Minibinder design against an Rrf2 family transcriptional regulator

The chemical problem at this site is how to cover a largely helical surface where aliphatic and aromatic side chains lie close to charged ones. Burying nonpolar groups is generally favorable, but burying a charge without a partner is costly. The target is an Rrf2 family transcriptional regulator from an unclassified member of candidate division Zixibacteria, possibly a single domain of it. All structures and binding outcomes here come from computation, not measurement.

Target sequence: MQFTRKGDYALRAMVYLADSQNSSTHTIDEISRNSKVPRHFLAKILKDLTRANLLIAVKGARGGYRLSRQASEISLLEVIEATIGQIALNLCNEGVDRCPDSETCGLYPVWDQASTAVKNIFGQTKLSSLKSK

Starting binder: SPIRYVFLVFNLAHAAAKLTMKEKNKKSRRALFEIMKLLTKVLQQLLGAKSEREAARILERSIRQMKREQGGNKAGRKTIKIIEKGLREAQ

Co-folded model of the target and the binder:
Amino acid sequence: MQFTRKGDYALRAMVYLADSQNSSTHTIDEISRNSKVPRHFLAKILKDLTRANLLIAVKGARGGYRLSRQASEISLLEVIEATIGQIALNLCNEGVDRCPDSETCGLYPVWDQASTAVKNIFGQTKLSSLKSK
Amino acid sequence: SPIRYVFLVFNLAHAAAKLTMKEKNKKSRRALFEIMKLLTKVLQQLLGAKSEREAARILERSIRQMKREQGGNKAGRKTIKIIEKGLREAQ
């Protein structure tokens, strides 16, 4: 399932950058080696994270990527949504005007409750709390 | 950190929810919903897990339960295989 791979890879890359201090840039090769994310997947992930303003891309011979903010200011939820899109809370809003049937409509409150609980956890989990000791 | 397993299980539950919305067969939709509900309970258990090994055991037990309860349904079996693959890739 490709979406779980992309999200996992994004988390690995972000944790590596959090461990490596925010003030220095890291090349895609360096991130790939240390986070164990294949380089070609990592290129798209870094682009998505940069577009979401979680990373700063620096051009030039000493270029690379660094966190845009301190690891204590970046939530796990931000990383997830930047790479795999808005989670779960949009199932009803993903272009469906009506439920397929009454049983399917009954499922949405259970999912909404579960996804809200997990979003709260992810939103309260900062990258700094995931750094290696 | 057990958070990787919380992340994994939430993504799997999200995928199960999307499959449930698309499934037109009533019995299959119920099976997928029950898998989603079980994954939600697993998320609560993972919040208490103290290691990645404990988190993996929790998920492995839930997969066995899904197989017992929903393994007789084709859509259920298919979704369980996706979940098993996700667990192997996380390990």
């Amino acid at each position: 399932m490709q979406f779980t791979r992309k999200g996992d890879y994004a988390l690995r890359a972000m944790v590596y950058l959090a461990d490596s201090q925010n003030s220095s840039t890291h090349t895609i090769d360096e991130i790939s080696r240390n986070s164990k994310v294949p380089r070609h997947f990592l290129a798209k992930i870094l682009k998505d994270l940069t577009r979401a303003n979680l990373l700063i891309a620096v051009k030039g011979a000493r270029g690379g990527y660094r966190l845009s903010r301190q690891a204590s200011e970046i939530s796990l939820l931000e990383v997830i949504e930047a790479t795999i899109g808005q989670i779960a809370l949009n199932l009803c809003n993903e272009g469906v005007d009506r439920c397929p049937d009454s049983e399917t409509c009954g499922l949405y409150p259970v999912w909404d409750q579960a996804s809200t609980a997990v979003k709260n956890i992810f939103g309260q989990t900062k990258l700094s709390s995931l750094k290696s000791k | 950190s057990p958070i990787r397993y919380v992340f994994l299980v939430f993504n799997l539950a999200h995928a199960a929810a999307k499959l449930t919305m698309k499934e037109k067969n009533k019995k299959s939709r119920r099976a997928l919903f029950e898998i989603m509900k079980l994954l939600t309970k697993v998320l609560q258990q993972l919040l208490g897990a103290k290691s990645e090994r404990e988190a993996a055991r929790i998920l492995e037990r839930s997969i066995r339960q899904m197989k017992r309860e929903q393994g007789g349904n084709k859509a259920g079996r298919k979704t369980i295989k996706i979940i098993e693959k996700g667990l192997r890739e996380a390990q």

The 91-residue binder meets the target mainly through its helices 1 and 2. Each step mutates the template, meaning the best design so far, and is compared with it. All mutations are in the binder.

Step 1. Together, p.Phe10Ile and p.Leu43Ala are predicted to impair binding. In the template, Phe10 on helix 1 rests against target Ile87, Trp111, Ser115, Val118 and Phe122, and Leu43 on helix 2 also touches Val118. The variant cannot be placed reliably. Shrinking both side chains may leave this hydrophobic patch underfilled, so far as a paired change can show. The template stays.

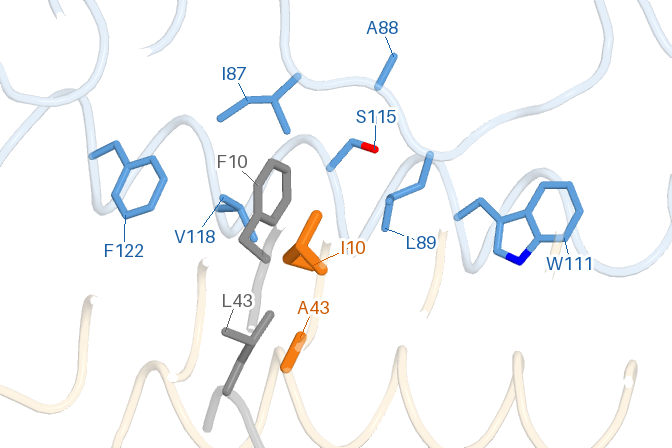
The site of p.Phe10Ile and p.Leu43Ala near target Ile87, Trp111 and Val118, with old side chains gray, new ones orange and target residues blue. Each close-up shows one of several predicted models, with close polar atoms joined by dashes; a bond that most other predictions lack is treated as absent in the text.

Step 2. With p.Arg29Met, the design ranks about the same. Arg29 on helix 2 forms a salt bridge with target Asp101, whereas methionine finds no lasting partner. Meanwhile, binder Met21, Phe33 and Met36 gain contact with target Leu107, Gly106 and Val110, respectively. The bridge appears dispensable, or the new packing offsets its loss. The mutation is not kept.

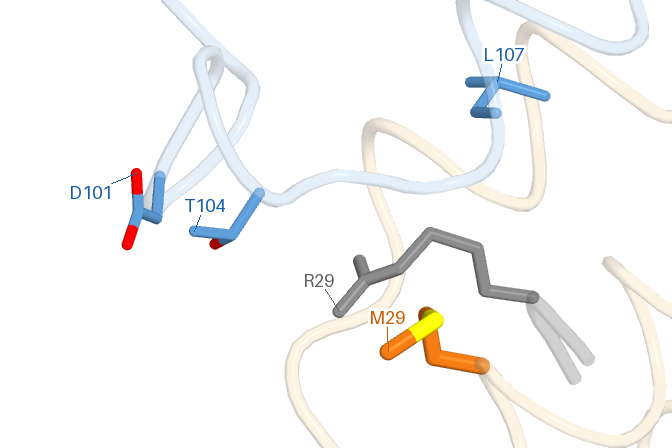
Close-up of p.Arg29Met with target Asp101, Thr104 and Leu107.

Step 3. Combining p.Ala15Ile and p.Phe33Ile leaves predicted binding essentially unchanged. Position 15 on helix 1 only grazes the target, at Met1 before and Thr4 after. On helix 2, Ile33 retains the contact Phe33 makes with target Leu107 and adds Glu103 and Thr104, suggesting that an aliphatic group can replace the ring. Neither mutation is carried forward.

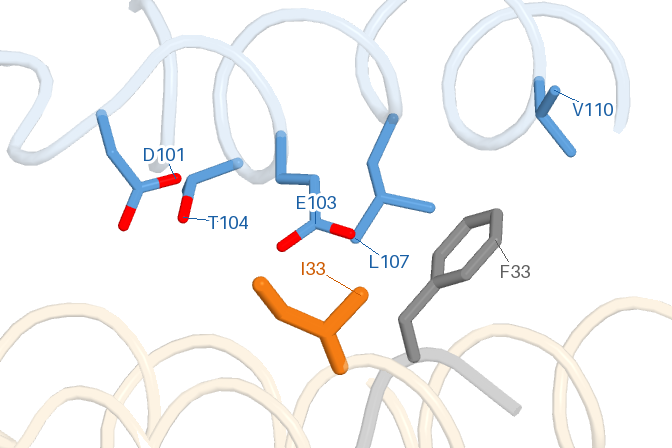
Close-up of p.Phe33Ile with target Glu103, Thr104 and Leu107.

Step 4. The variant with p.Phe7Met and p.Met36Phe is expected to be a stronger binder. Met7 on helix 1 keeps the ring's partners, target Gly7, Ile80 and Phe122. On helix 2, Met36 touches only target Trp111, while Phe36 also reaches Leu107 and Val110. Elsewhere, binder Lys18 gains a salt bridge to target Glu94. Broader nonpolar coverage is a plausible explanation, though neither mutation is tested alone. Both enter the template.

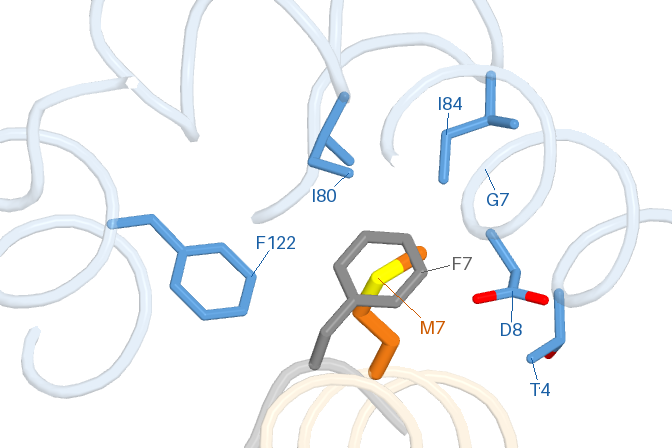
Close-up of p.Phe7Met with target Gly7, Ile80 and Phe122.

Step 5. On its own, p.Phe10Leu is predicted to improve binding. Leucine meets the same target residues as the ring it replaces: Ile87, Trp111, Ser115 and Val118. Binder Ile3 now reaches target Leu11, and binder Leu43 reaches target Ala114. The smaller side chain may let the helices settle more closely while still filling the patch. Leu10 is carried forward.

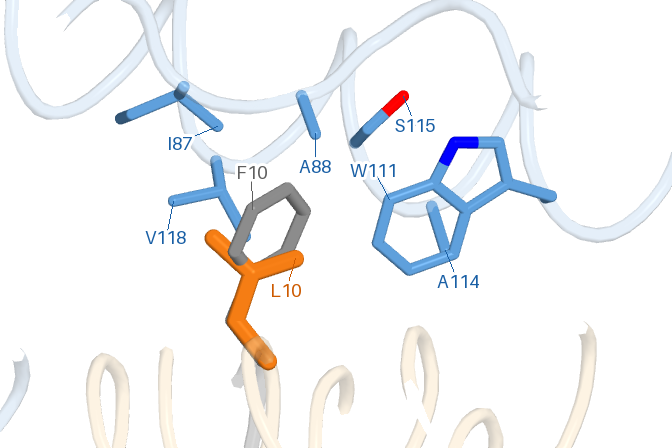
Close-up of p.Phe10Leu among target Ile87, Trp111, Ser115 and Val118.

Step 6. The pair p.Leu10Lys and p.Glu89Ala ranks far lower. Lys10 still touches target Ile87 and Trp111 but gives up Ser115 and Val118. On helix 4, Glu89 only brushes target Met1 and Arg5, and alanine makes no persistent contact. A charge in the hydrophobic patch is the likelier cause, although the mutations are not separated. The template stays.

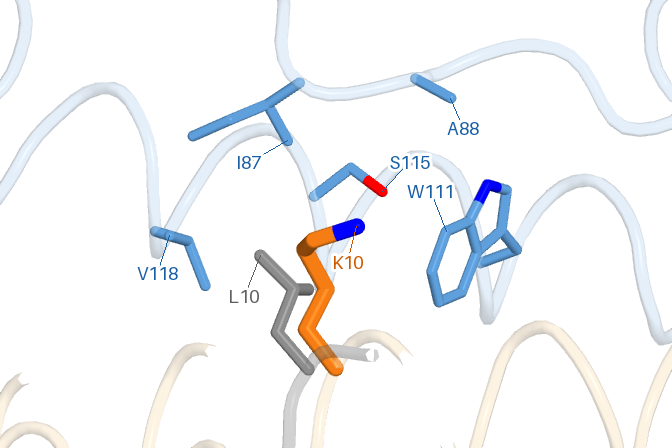
Close-up of p.Leu10Lys with target Ile87, Trp111 and Val118.

Step 7. Introducing p.Leu10Ile with p.Lys18Leu is predicted to impair binding. Ile10 has the same partners as leucine, so the contacts do not distinguish the isomers. Farther along helix 1, Leu18 loses the salt bridge from Lys18 to target Glu94 and only skims Leu91. Either that loss or isoleucine's branching next to the backbone could be responsible. Both mutations are dropped.

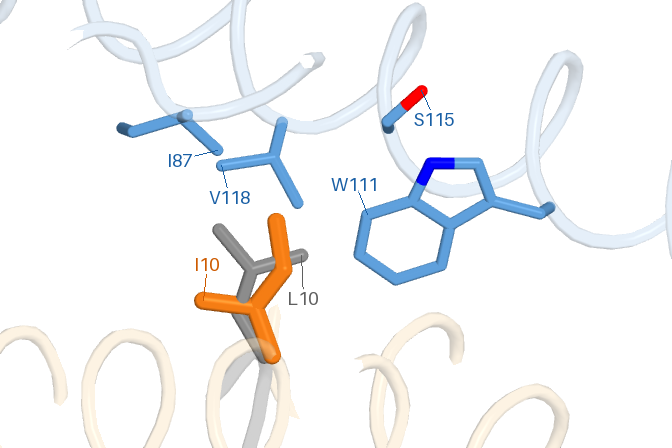
Close-up of p.Leu10Ile with target Ile87, Trp111, Ser115 and Val118.

Step 8. With p.Arg4Ser and p.Arg29Leu, the design is expected to be a much weaker binder. Template Arg4, early in helix 1, lies against target Asp8 and near the like-charged Arg12. Binder Arg29 touches target Pro100 and Thr104 and pairs with Asp101. No dependable complex emerges without the two arginines. Step 2 tolerates losing Arg29, which casts some suspicion on position 4, but that involves a different substitution and template. Neither mutation is kept.

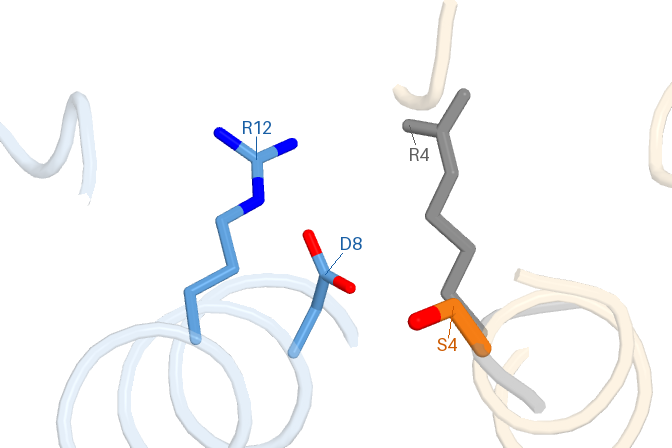
The p.Arg4Ser site near target Asp8 and Arg12, with the variant overlaid on the template's pose.

Step 9. A variant carrying p.Arg4Trp and p.Ala13Tyr ranks much lower. Tryptophan replaces the arginine beside target Asp8, and tyrosine replaces a helix 1 alanine that only just reaches target Trp111. The binding mode becomes uncertain. Either large ring might crowd the interface, or the lost charge might matter. The template stays.

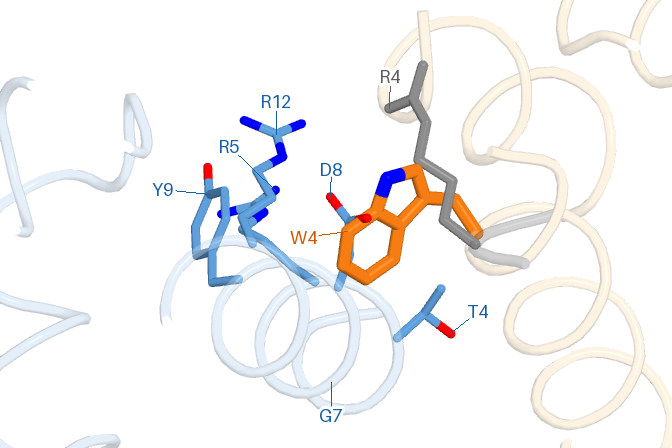
The p.Arg4Trp site near target Thr4, Asp8 and Arg12, with the variant overlaid on the template's pose.

Step 10. The single mutation p.Glu89Met makes no appreciable difference to predicted binding. The glutamate's marginal contact with target Met1 and Arg5 disappears, and methionine supplies nothing stable in its place. This position seems to contribute little, which supports attributing step 6 mainly to Lys10. The mutation is not kept.

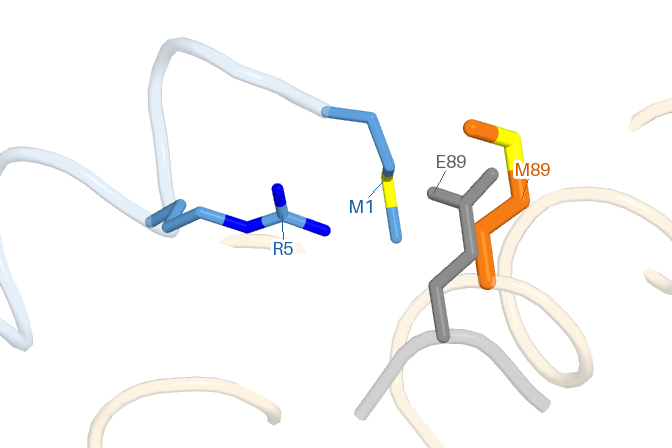
Close-up of p.Glu89Met with target Met1 and Arg5.

Step 11. By itself, p.Phe33Asp is predicted to impair binding severely. Template Phe33 covers target Glu103, Gly106 and Leu107, whereas the variant has no reliable placement. Aspartate removes that cover and would put a negative charge near Glu103. Given the tolerance of isoleucine in step 3, nonpolar character probably matters more here than aromaticity. Phe33 stays.

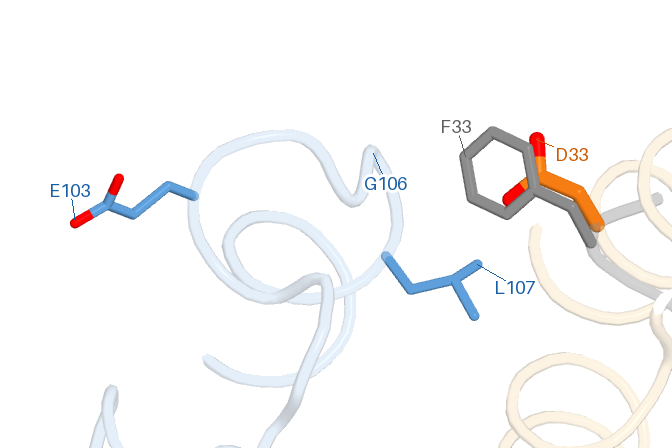
Close-up of p.Phe33Asp with target Glu103, Gly106 and Leu107.

Step 12. The design with p.Leu8Lys and p.Arg29Thr ranks far lower. Leu8 on helix 1 lies against target Met1 and Thr4, while lysine holds no steady contact. Thr29 trades the arginine's partners, target Pro100, Asp101 and Thr104, for Leu107. The binder shifts, and its Ile3 leaves target Leu76. Weaker anchoring at either position could explain the movement. Both mutations are dropped.

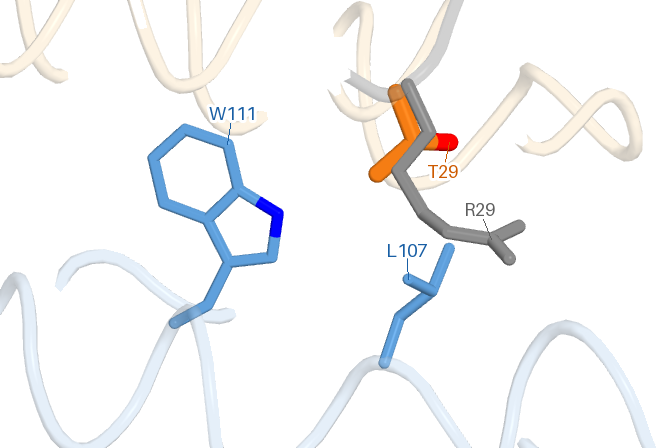
The p.Arg29Thr site with target Leu107 and Trp111, with the template binder overlaid on the new pose.

Step 13. Predicted binding holds level with p.Leu12Lys. Leu12 on helix 1 touches target Met1, and lysine lets that contact go without forming another. This peripheral position presumably leaves the charge in solvent, unlike position 10. The template stays.

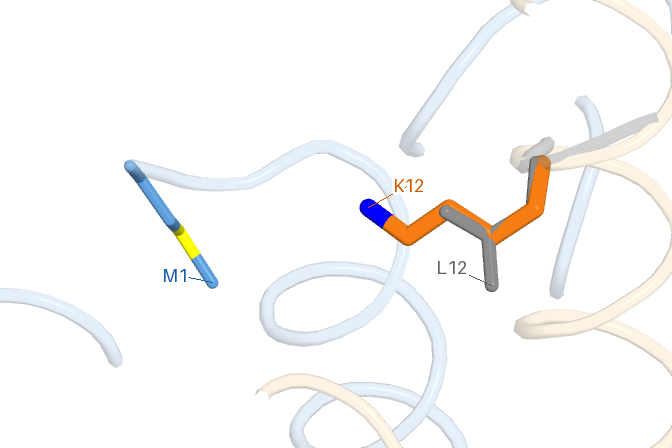
Close-up of p.Leu12Lys with target Met1.

Step 14. With p.Ile3Leu, the design is expected to be a weaker binder. Near the start of helix 1, Ile3 nestles among target Leu11, Leu76, Phe122 and Leu130, of which leucine retains only Leu76 and Phe122. New contacts from binder Thr20 to target Thr104 and binder Arg30 to target Glu103 do not compensate. The isomers are similarly hydrophobic, so shape probably decides. Ile3 stays.

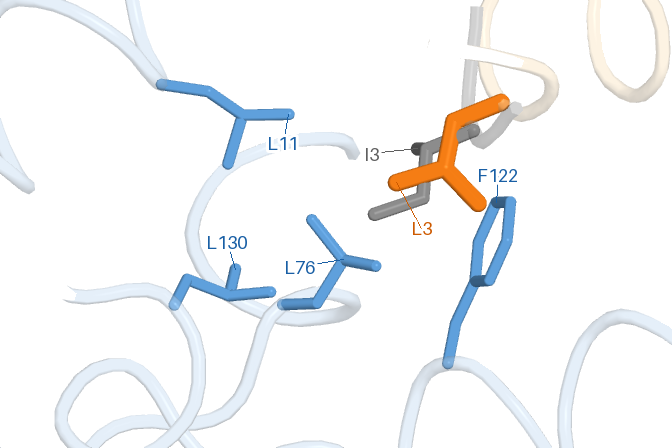
Close-up of p.Ile3Leu with target Leu11, Leu76, Phe122 and Leu130.

Step 15. Together, p.Arg4Lys and p.Phe36Tyr are predicted to impair binding sharply. Lysine preserves the positive charge beside target Asp8, and tyrosine preserves the ring facing target Leu107, Val110 and Trp111, yet no trustworthy pose results. Burial of the added hydroxyl or loss of arginine's flat guanidinium group could be the cause. The template stays.

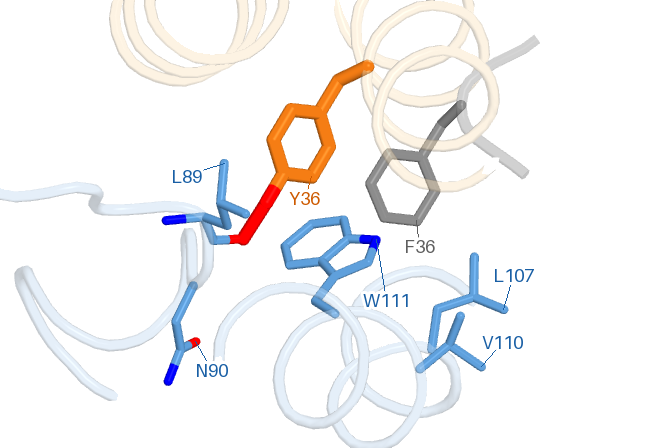
Close-up of p.Phe36Tyr with target Leu107, Val110 and Trp111.

Step 16. The combination of p.Phe36Ile and p.Glu89Gln ranks much lower. Ile36 keeps target Trp111 but loses Leu107 and Val110, and Gln89 lacks the glutamate's faint contact with target Met1 and Arg5. The binder moves, and its Leu10 loses target Trp111. Since position 89 tolerates methionine, the reduced reach at position 36 is the likelier cause. Neither mutation is kept.

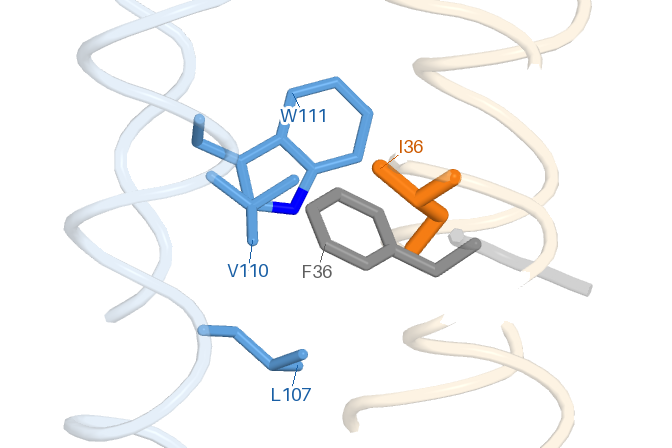
Close-up of p.Phe36Ile with target Leu107, Val110 and Trp111.

Step 17. Pairing p.Phe33Asp with p.Gly86Ala gives what is expected to be a far weaker binder. The ring over target Glu103, Gly106 and Leu107 is removed, while Gly86 on helix 4 hardly reaches target Met1 to begin with. The pose is unresolved. Asp33 alone does the same in step 11, so alanine offers no evident rescue. The template stays.

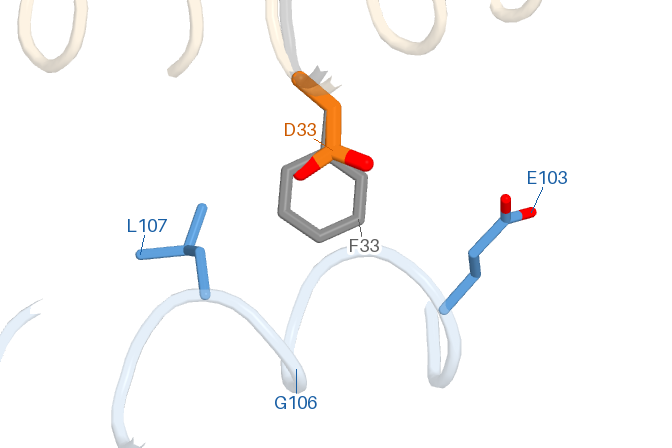
The p.Phe33Asp site near target Glu103, Gly106 and Leu107, with the variant overlaid on the template's pose.

Step 18. Together, p.Ala13Asp and p.Leu47His are predicted to improve binding greatly. Asp13 only grazes target Trp111, as alanine does, and now also Ala114. On helix 2, Leu47 touches target Ala117, Val118 and Ile121, whereas His47 meets Asn120 and Ile121, a mixed surface that may suit a polar ring. Binder Val6, Met7 and Leu10 gain target Ile121, Asp8 and Phe3, respectively. Binder Ile3 loses target Leu11, and binder Arg4 leaves both Asp8 and the like-charged Arg12 on the target. Better seating and less repulsion may help, but the contacts do not clearly explain the size of the gain or apportion it. Both mutations enter the template.

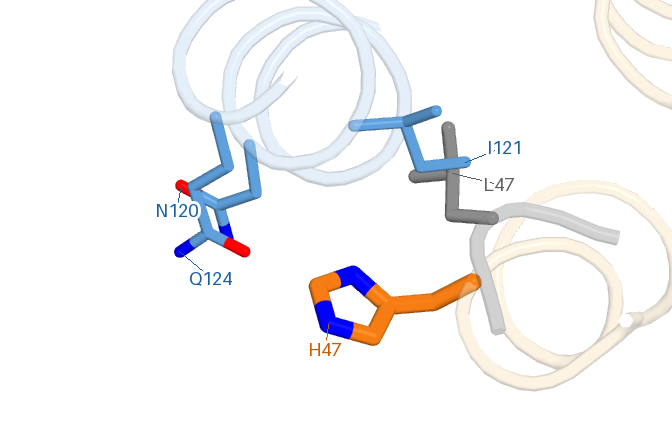
The p.Leu47His site with target Asn120, Ile121 and Gln124, with the previous binder overlaid on the new pose.

Step 19. With p.Leu10Met, the design ranks lower. Leu10 now touches target Phe3, Thr4, Ile87, Trp111 and Val118, while methionine keeps only Val118. Binder His14 also loses target Phe3 and its hydrogen bond to the backbone of target Asn90. The flexible, unbranched chain seems to fill this space less well than leucine. Leu10 stays.

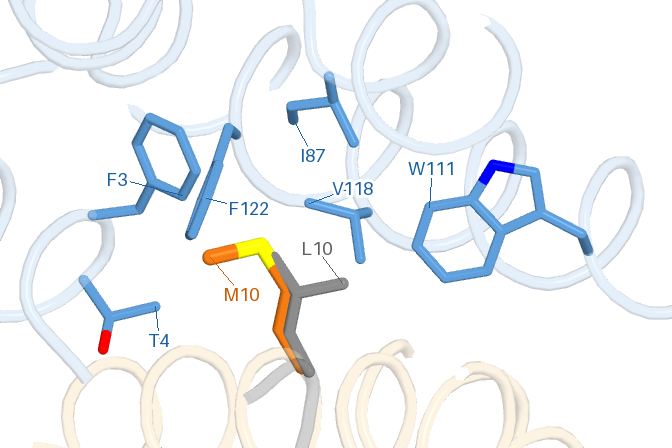
Close-up of p.Leu10Met with target Phe3, Ile87, Trp111 and Val118.

The best design overall comes from step 18 and carries p.Phe7Met, p.Phe10Leu, p.Ala13Asp, p.Met36Phe and p.Leu47His. It ranks far higher than the starting binder, and its interface is predicted with confidence.

Final binder: SPIRYVMLVLNLDHAAAKLTMKEKNKKSRRALFEIFKLLTKVLQQLHGAKSEREAARILERSIRQMKREQGGNKAGRKTIKIIEKGLREAQ

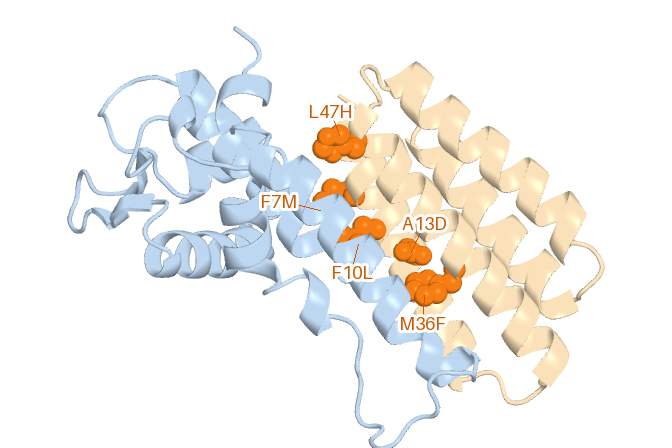
The final complex, with the target pale blue, the binder pale orange and side chains that differ from the start as orange spheres.

For this target, the predictions favor a closely fitted hydrophobic core on binder helices 1 and 2. Position 10, facing target Ile87, Trp111 and Val118, does better with leucine than with phenylalanine or methionine. Position 3, against target Leu76 and Phe122, prefers isoleucine to leucine. Position 33 favors a nonpolar side chain over target Leu107. The best design also has Met7 by target Ile80 and Phe122, and Phe36 across target Leu107, Val110 and Trp111, a pair supported only jointly.

Polar groups complete the modelled interface. Binder Asn11 and His14 hydrogen-bond to the backbone of target Phe3 and Asn90, respectively, and binder Arg29 and Arg30 form salt bridges with target Glu103. Binder Asp13 and His47 are favored as a pair, while positions 12 and 89 appear more forgiving.

The predictions argue most clearly against aspartate at binder position 33. On evidence from paired mutations, they also discourage lysine at position 10, tyrosine or isoleucine at position 36, and replacing Arg4, although that arginine makes no steady target contact in the final model.